# Replacements in an antibody Fv designed against an EfeO-type cupredoxin-like protein

The target is an EfeO-type cupredoxin-like domain-containing protein from Actinophytocola sp., possibly a single domain of it. Its site spans strands and loops that present histidines, glutamates, backbone groups and a few hydrophobic side chains.

Target: MAGCGAESTNTPGTTSDASSSPTGETDAASAAAVSFTVEGGERVSGPEQIDVAVGETVAIEVTSDTADEVHVHGYNKTVALPPGEPATLEFDAAIAGVWEIELHDSGALLTELRVTP

Starting Fv: VH: DVQLQESGPSLVKPSQTLSLTCSVTGDTIKSARWSWIRKFPGNRLEYMGYVKSDGSAYYNPSLKSRISITRDTSKNQYYLDLNSVTTEDTATYYCANYSLSYWGQGTLVTVSA VL: DIVLTQSPATLSVTPGNSVSLSCRASQSVVEELHWYQQKSHESPRLLIKFADTLESGIPSRFSGSGSGTDFTLSINSVETEDFGMYFCQQYFFHPFTFGGGTKLEIK

In silico complex, binder last:
Amino acid sequence: MAGCGAESTNTPGTTSDASSSPTGETDAASAAAVSFTVEGGERVSGPEQIDVAVGETVAIEVTSDTADEVHVHGYNKTVALPPGEPATLEFDAAIAGVWEIELHDSGALLTELRVTP
Amino acid sequence: DVQLQESGPSLVKPSQTLSLTCSVTGDTIKSARWSWIRKFPGNRLEYMGYVKSDGSAYYNPSLKSRISITRDTSKNQYYLDLNSVTTEDTATYYCANYSLSYWGQGTLVTVSA
Amino acid sequence: DIVLTQSPATLSVTPGNSVSLSCRASQSVVEELHWYQQKSHESPRLLIKFADTLESGIPSRFSGSGSGTDFTLSINSVETEDFGMYFCQQYFFHPFTFGGGTKLEIK
């Protein structure tokens, strides 16, 4: 495992946490289908953390009442959020570490993606 | 439209604390993250840090022992304090949103005896 | 810290000609690289986000390309209003860092 470490997160604005968040309720399998609801640029439902193993597929669905954009740091995966319409983003978690998933236009943190080796 | 405006003194003496305010209009600061950046003479830009939605902050390690970034959501403002300044802290200071797509107009702070 | 090296430091161009500005990162930043323009006495203006995505309101003569460590900002048919400083900025890993800049000036 090469130089990518949870302690040295590679995302802007990652919290100061020196260790991983509590082990999540997130499935470790390819069924990491997680849903979020955003109102006024703030997450109002959805987990604070997604836990997967390196190589697993992450699928998220986000519904926002205002236009925004989801951005996954490290992976540079994005999806536009039209107001009121569910949007989905699916990608393989190939890079270990703790990565931010943000609402790029509003500037809020949506969740953290923890990818364990 | 979201607008950011820096305010504070333009002249600070060495060893004092440089204190700046960023006033944000057009949206609430509560759920977002907000940055401070400075530009030195000679066009070198330095990211200083940001305040998080929970009120805690990230600081560039180069400044960690001297910097504090705080906010007041009731005033829709966030703040920069830089302690123990020297002439090397002379720069134009900018506030900006987290993604650095919106910047304030900047305020020049000169550190001089 | 991730070091961004911009070249050339100064680029002299006659309006109407096209130019390319280089930014090289000391390690991969994937495509999380932004380009800014800054004219005298103004704040930085975001031109390109995520290496190749033109920011709303920016003229289409600006474009970006690159991935990993090597990035290019291109200006097709430079106009007099384009003269000024250009900075790249990585949005990959804290602390965010900026390149040293390229000054675009009239030839």

All structures and outcomes come from a predictive model, and none is confirmed by experiment. Numbering is sequential along each chain; binder residues are marked VH or VL, and unmarked residues belong to the target. Each round is compared with the parent, the best design up to that point.

## Round 1: VL V30->S / VL Y91->H

The variant scores far below the parent and is discarded. In the parent, VL Y91 lies against target H71, H73, E102 and H104 and hydrogen-bonds to E102, while VL V30 only grazes G74 and N76. The variant cannot be placed reliably. A shorter histidine may fail to reproduce the tyrosine's contacts, although the two replacements are not separated.

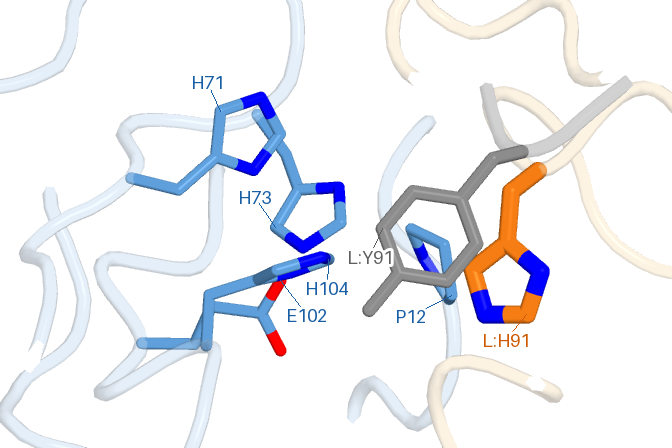
VL Y91->H is overlaid on the parent's pose, with the old side chain gray, the new one orange, and target P12, H71, H73, E102 and H104 blue. Dashes in these pictures mark polar contacts in a single prediction; the description keeps to bonds found in a majority of the models.

## Round 2: VH S56->D

This replacement scores about level with the parent and is not kept. Neither residue at this CDR-H2 position holds a steady target contact. The pose shifts and VL F93 picks up target P12, without evident benefit.

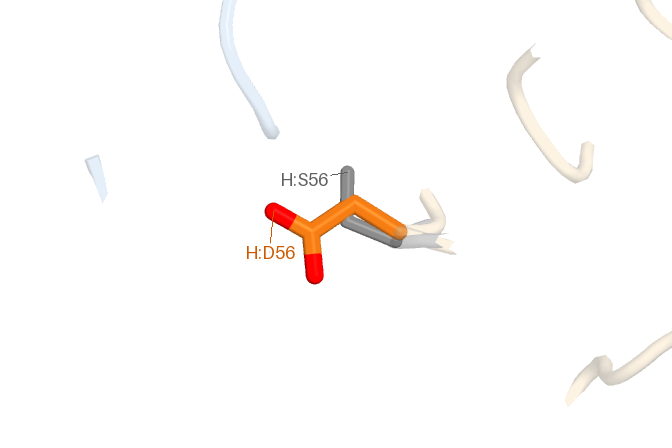
VH S56->D is shown with no target residue near enough to draw.

## Round 3: VL F93->V

The variant scores above the parent and takes its place. Both side chains at this CDR-L3 position rest against target N10. The smaller valine may let the Fv settle better, since the pose shifts, but the contacts alone do not explain the gain.

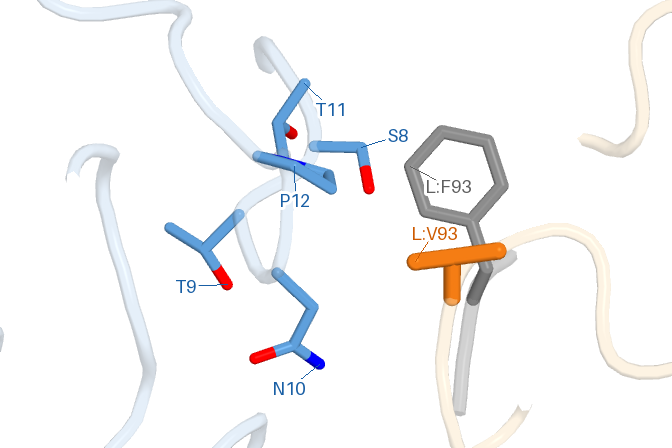
VL F93->V appears beside target S8, T9, N10, T11 and P12.

## Round 4: VH K30->T / VH K52->F

Together these score far below the parent, which stands. VH K30 in CDR-H1 and VH K52 in CDR-H2 only brush target E42 and E7, respectively, yet the variant has no dependable pose. Removing two positive charges near an acidic target may contribute, as may the shapes of the new side chains.

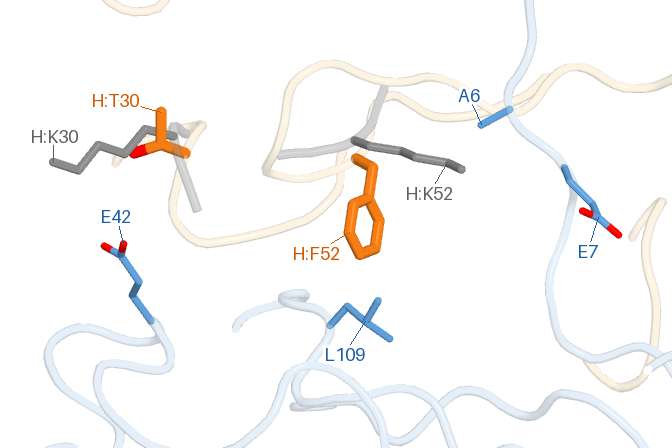
VH K30->T / VH K52->F is overlaid on the parent's pose near target A6, E7, E42 and L109.

## Round 5: VH S56->D

On the current parent, this replacement scores about the same and is set aside. Serine has no steady contact, and aspartate only skims target C4 and A6, apparently too lightly to matter.

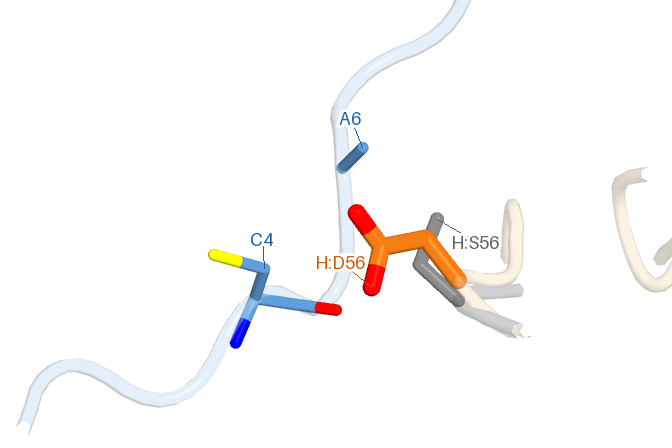
VH S56->D is shown with target C4 and A6.

## Round 6: VL L54->S

The variant scores on a par with the parent and is not retained. This CDR-L2 position has no lasting target contact with either side chain. Elsewhere, VH S99 loses a hydrogen bond to the backbone of target H104 at no apparent cost.

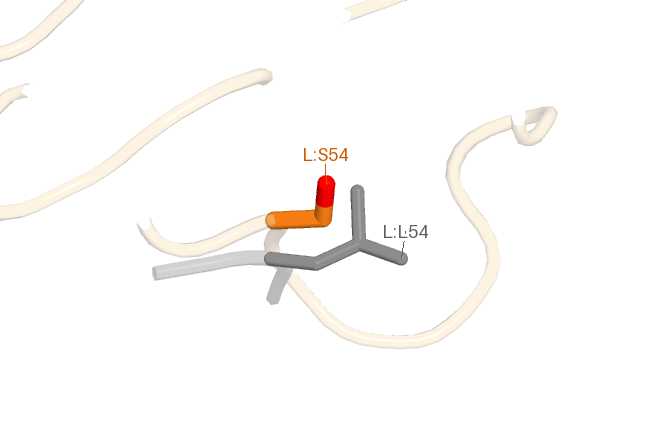
VL L54->S is shown with no target residue in drawing range.

## Round 7: VH W34->R / VL F92->T

This pair scores far above the parent and is carried forward. In CDR-L3, VL F92 presses against target G74 and W99, whereas threonine only grazes these and H73. VH position 34, in CDR-H1, has no steady target contact before or after.

Other contacts rearrange. VH S31 gains a hydrogen bond to the G40 backbone and VH Y98 settles against E100, while VH A32 leaves G107 and VH S99 leaves H104. Less aromatic bulk may reseat the Fv, and added positive charge may suit the acidic site, but neither replacement can be credited alone.

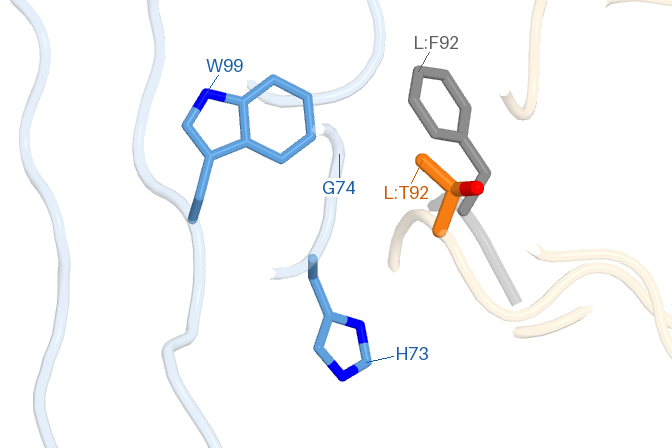
VL F92->T appears with target H73, G74 and W99.

## Round 8: VH Y98->K / VL F50->T

The result scores far below the parent and is dropped. In the parent, VH Y98 in CDR-H3 both contacts and hydrogen-bonds to target E100, and VL F50 in CDR-L2 lies against H71 and H104. No reliable pose emerges without the two rings, suggesting that a charge complementary to glutamate does not make up for the lost packing.

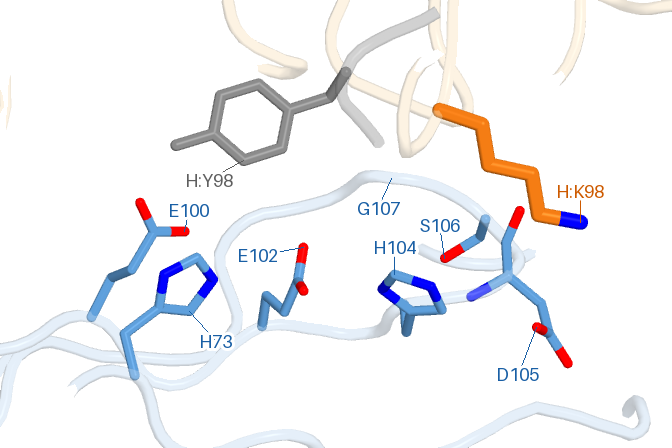
VH Y98->K is overlaid on the parent's pose among target H73, E100, E102, H104, D105, S106 and G107.

## Round 9: VL L54->S

The replacement again scores level with the parent, which is retained. Neither leucine nor serine engages the target steadily, consistent with a tolerant position outside the interface.

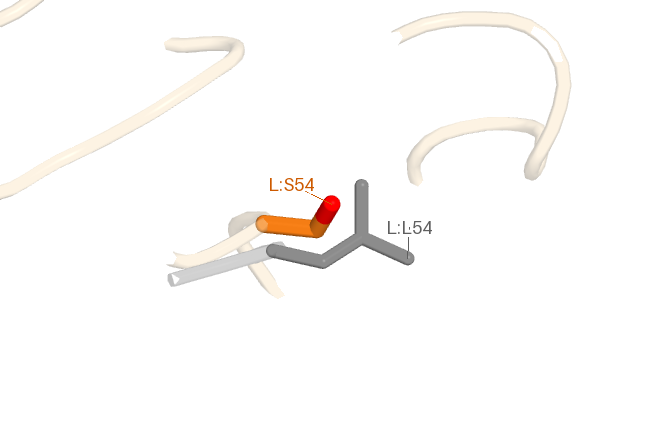
VL L54->S appears without any target residue close enough to draw.

## Round 10: VH R33->V / VL V30->P / VL F50->L

The triple variant scores far below the parent and is rejected. VH R33, in CDR-H1, forms salt bridges with target E100 and E102, hydrogen-bonds to the G107 backbone and leans on L109. VL F50 meets H71 and H104, and VL V30 skims G74, Y75 and N76. The variant's placement is uncertain. Loss of the salt bridges is a plausible cause, but so are the missing ring and a proline constraining CDR-L1.

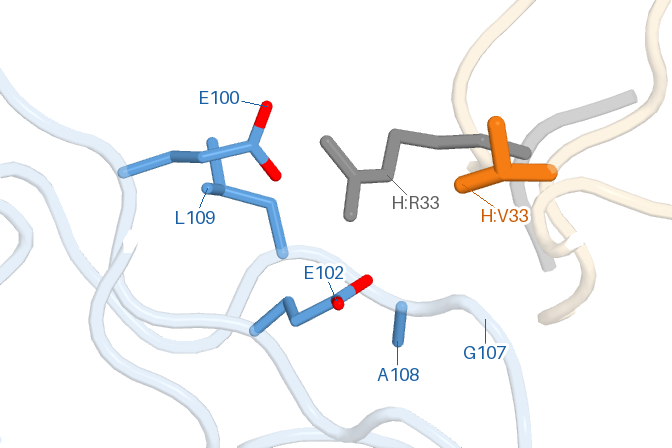
VH R33->V is overlaid on the parent's pose with target E100, E102, G107, A108 and L109.

## Round 11: VH S31->T

Threonine scores about even with the parent and is not adopted. It preserves this CDR-H1 position's contact with target E42 but lacks the serine's hydrogen bond to the G40 backbone, which therefore seems dispensable.

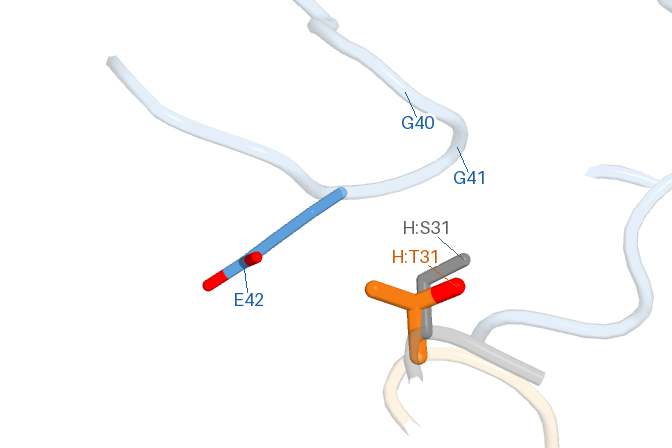
VH S31->T is shown beside target G40, G41 and E42.

## Round 12: VH I29->M / VH K30->Q / VL L54->S

The combination scores above the parent, and all three replacements are kept. Whereas VH K30 only brushes target E42, glutamine hydrogen-bonds to the H104 backbone and rests on S106 and G107. The other two positions have no steady target contact before or after.

Nearby, VH A32 gains a main-chain hydrogen bond with S106 and contact with A108, and VH R33 bonds to the A108 backbone. In exchange, VH S31 releases G40 and E42, and VH R33 loses its E102 salt bridge. Closer pairing of CDR-H1 with the target backbone may explain the gain. Because VL L54->S is neutral alone on earlier parents, the VH pair is the likelier source, though its members are not separated.

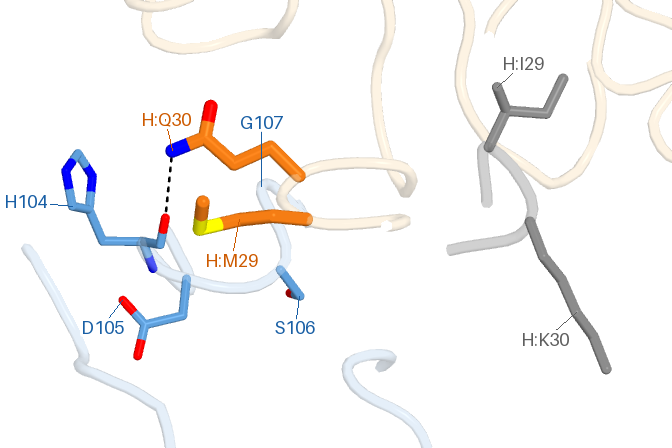
VH I29->M / VH K30->Q is shown with target H104, D105, S106 and G107, the old binder overlaid on the new pose.

## Round 13: VH R33->Y / VH Y98->F

These replacements score far below the parent and are discarded. In the parent, target E100 receives both a salt bridge from VH R33 and a hydrogen bond from VH Y98. The variant adopts a different pose, with both new rings against S106 and G107; VH Y33 also contacts A108 and pairs with the S106 backbone. This packing apparently cannot substitute for the charge and hydroxyl that hold E100.

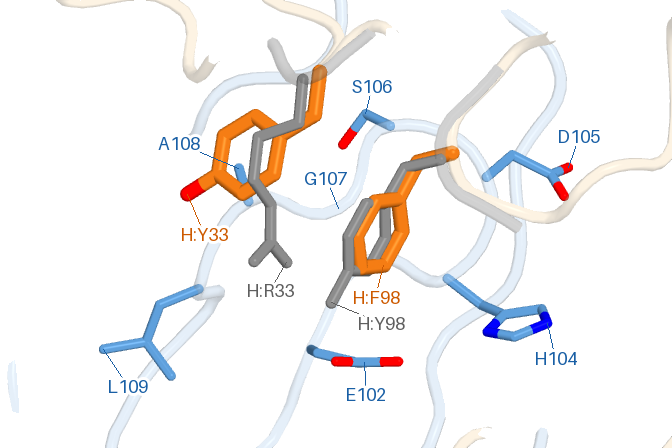
VH R33->Y / VH Y98->F is shown with target E102, H104, D105, S106, G107, A108 and L109, the old binder overlaid on the new pose.

## Round 14: VL E31->P

This single replacement scores far below the parent and is not kept. The CDR-L1 glutamate hydrogen-bonds to target N76, whereas proline merely rests against it, and VH K52 also loses contact with L109. The cost may reflect the missing bond, proline's restriction of the loop backbone, or both.

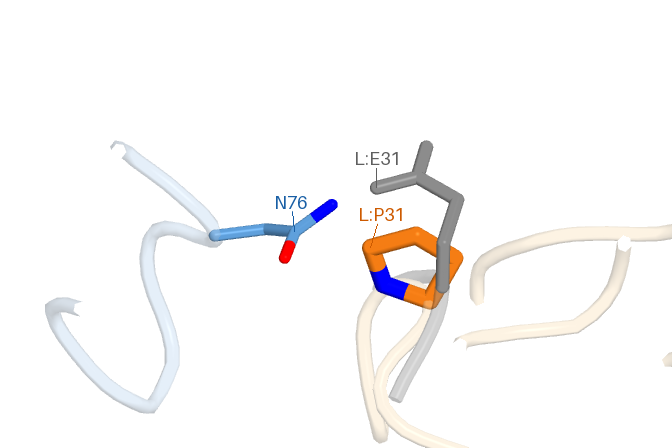
VL E31->P appears next to target N76.

## Round 15: VL E32->D / VL F50->W / VL T92->I

The variant scores far below the parent, which stays in place. VL E32, in CDR-L1, lies against target H71, H73 and N76 and hydrogen-bonds to H71 and the backbones of G74 and N76. Aspartate retains only the G74 bond. VL W50 contacts H71 and H73 instead of H71 and H104, while VL I92 meets W99 as threonine does.

Elsewhere, VL Y91 loses H71, VH K52 loses L109 and VH R33 loses its A108 bond. Aspartate's shorter reach and tryptophan's bulk may both disturb the fit around the histidines.

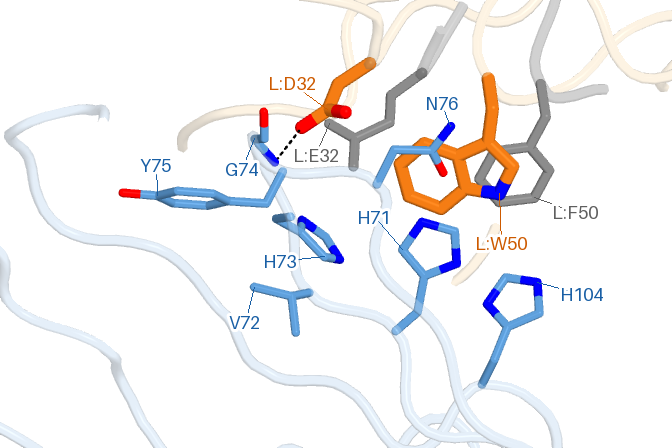
VL E32->D / VL F50->W is shown with target H71, V72, H73, G74, Y75, N76 and H104.

## Round 16: VL E31->F / VL Y91->H

The pair scores far below the parent and is dropped. It removes the glutamate that bonds to target N76 and the tyrosine that bonds to E102 amid H71, H73 and H104, and no trustworthy pose results. Both variants carrying VL H91 fare poorly, which suggests a preference for tyrosine, although each includes a second replacement.

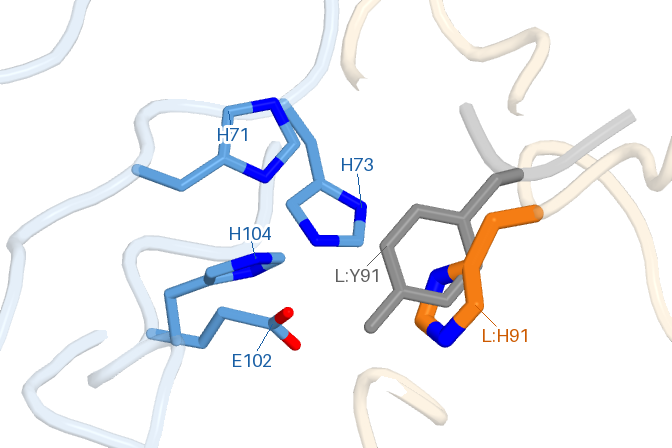
VL Y91->H appears with target H71, H73, E102 and H104.

## Round 17: VH A32->G / VL E32->D

This variant scores far below the parent and is rejected. VL D32 again keeps only the bond to the target G74 backbone, losing H71, H73 and N76. VH G32 gives up alanine's contacts with S106 and A108, and its backbone bonds to E42 instead.

VH S31 moves against G41 and E42, VH R33 trades its A108 bond for main-chain pairing with G107, and VH K52 leaves L109. A shorter acid and a more flexible CDR-H1 could each contribute.

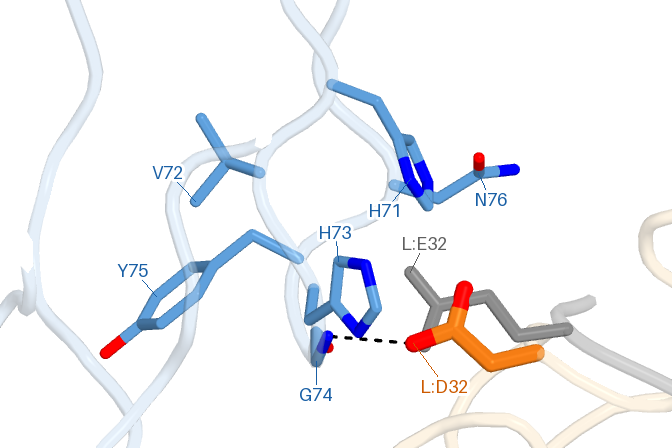
VL E32->D is shown with target H71, V72, H73, G74, Y75 and N76.

## VH I29->M / VH K30->Q / VH W34->R / VL L54->S / VL F92->T / VL F93->V

The best design overall comes from round 12 and includes the replacements from rounds 3 and 7. It scores far above the starting Fv, and its interface is predicted with confidence.

Final Fv: VH: DVQLQESGPSLVKPSQTLSLTCSVTGDTMQSARRSWIRKFPGNRLEYMGYVKSDGSAYYNPSLKSRISITRDTSKNQYYLDLNSVTTEDTATYYCANYSLSYWGQGTLVTVSA VL: DIVLTQSPATLSVTPGNSVSLSCRASQSVVEELHWYQQKSHESPRLLIKFADTSESGIPSRFSGSGSGTDFTLSINSVETEDFGMYFCQQYTVHPFTFGGGTKLEIK

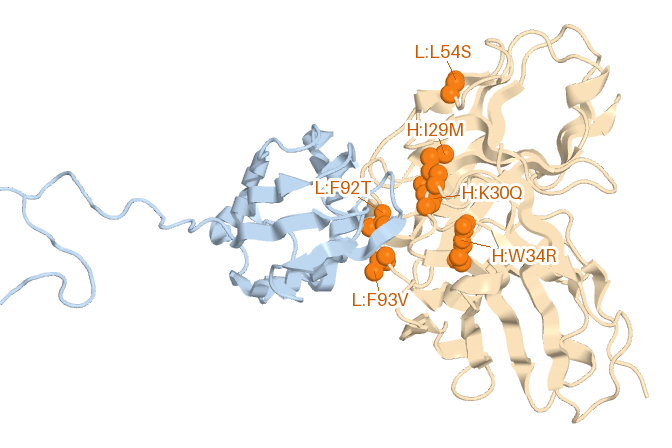
The whole final complex shows the target in pale blue, the binder in pale orange and the side chains that differ from the start as orange spheres.

On the VH side, the predictions favor a cation and a hydroxyl directed at target E100, supplied by VH R33 and VH Y98. They also favor a CDR-H1 that follows the target from H104 to L109, with a neutral amide at VH Q30 and a small side chain at VH A32. VH K52 adds packing against L109, and VH S53 hydrogen-bonds to E42.

On the VL side, they favor the aromatic rings of VL F50 and VL Y91 against the target histidines, with the tyrosine also bonding to E102. Glutamates at VL positions 31 and 32 supply hydrogen bonds around H71, G74 and N76. Smaller side chains suit the CDR-L3 edge: VL V93 helps by itself, while VL T92, against W99, is supported only together with VH R34.

The predictions disfavor proline at VL position 31. With less certainty, because the evidence comes from combined replacements, they also disfavor shortening VL E32, exchanging VL F50 or VL Y91, placing glycine at VH position 32, and removing the partners of target E100.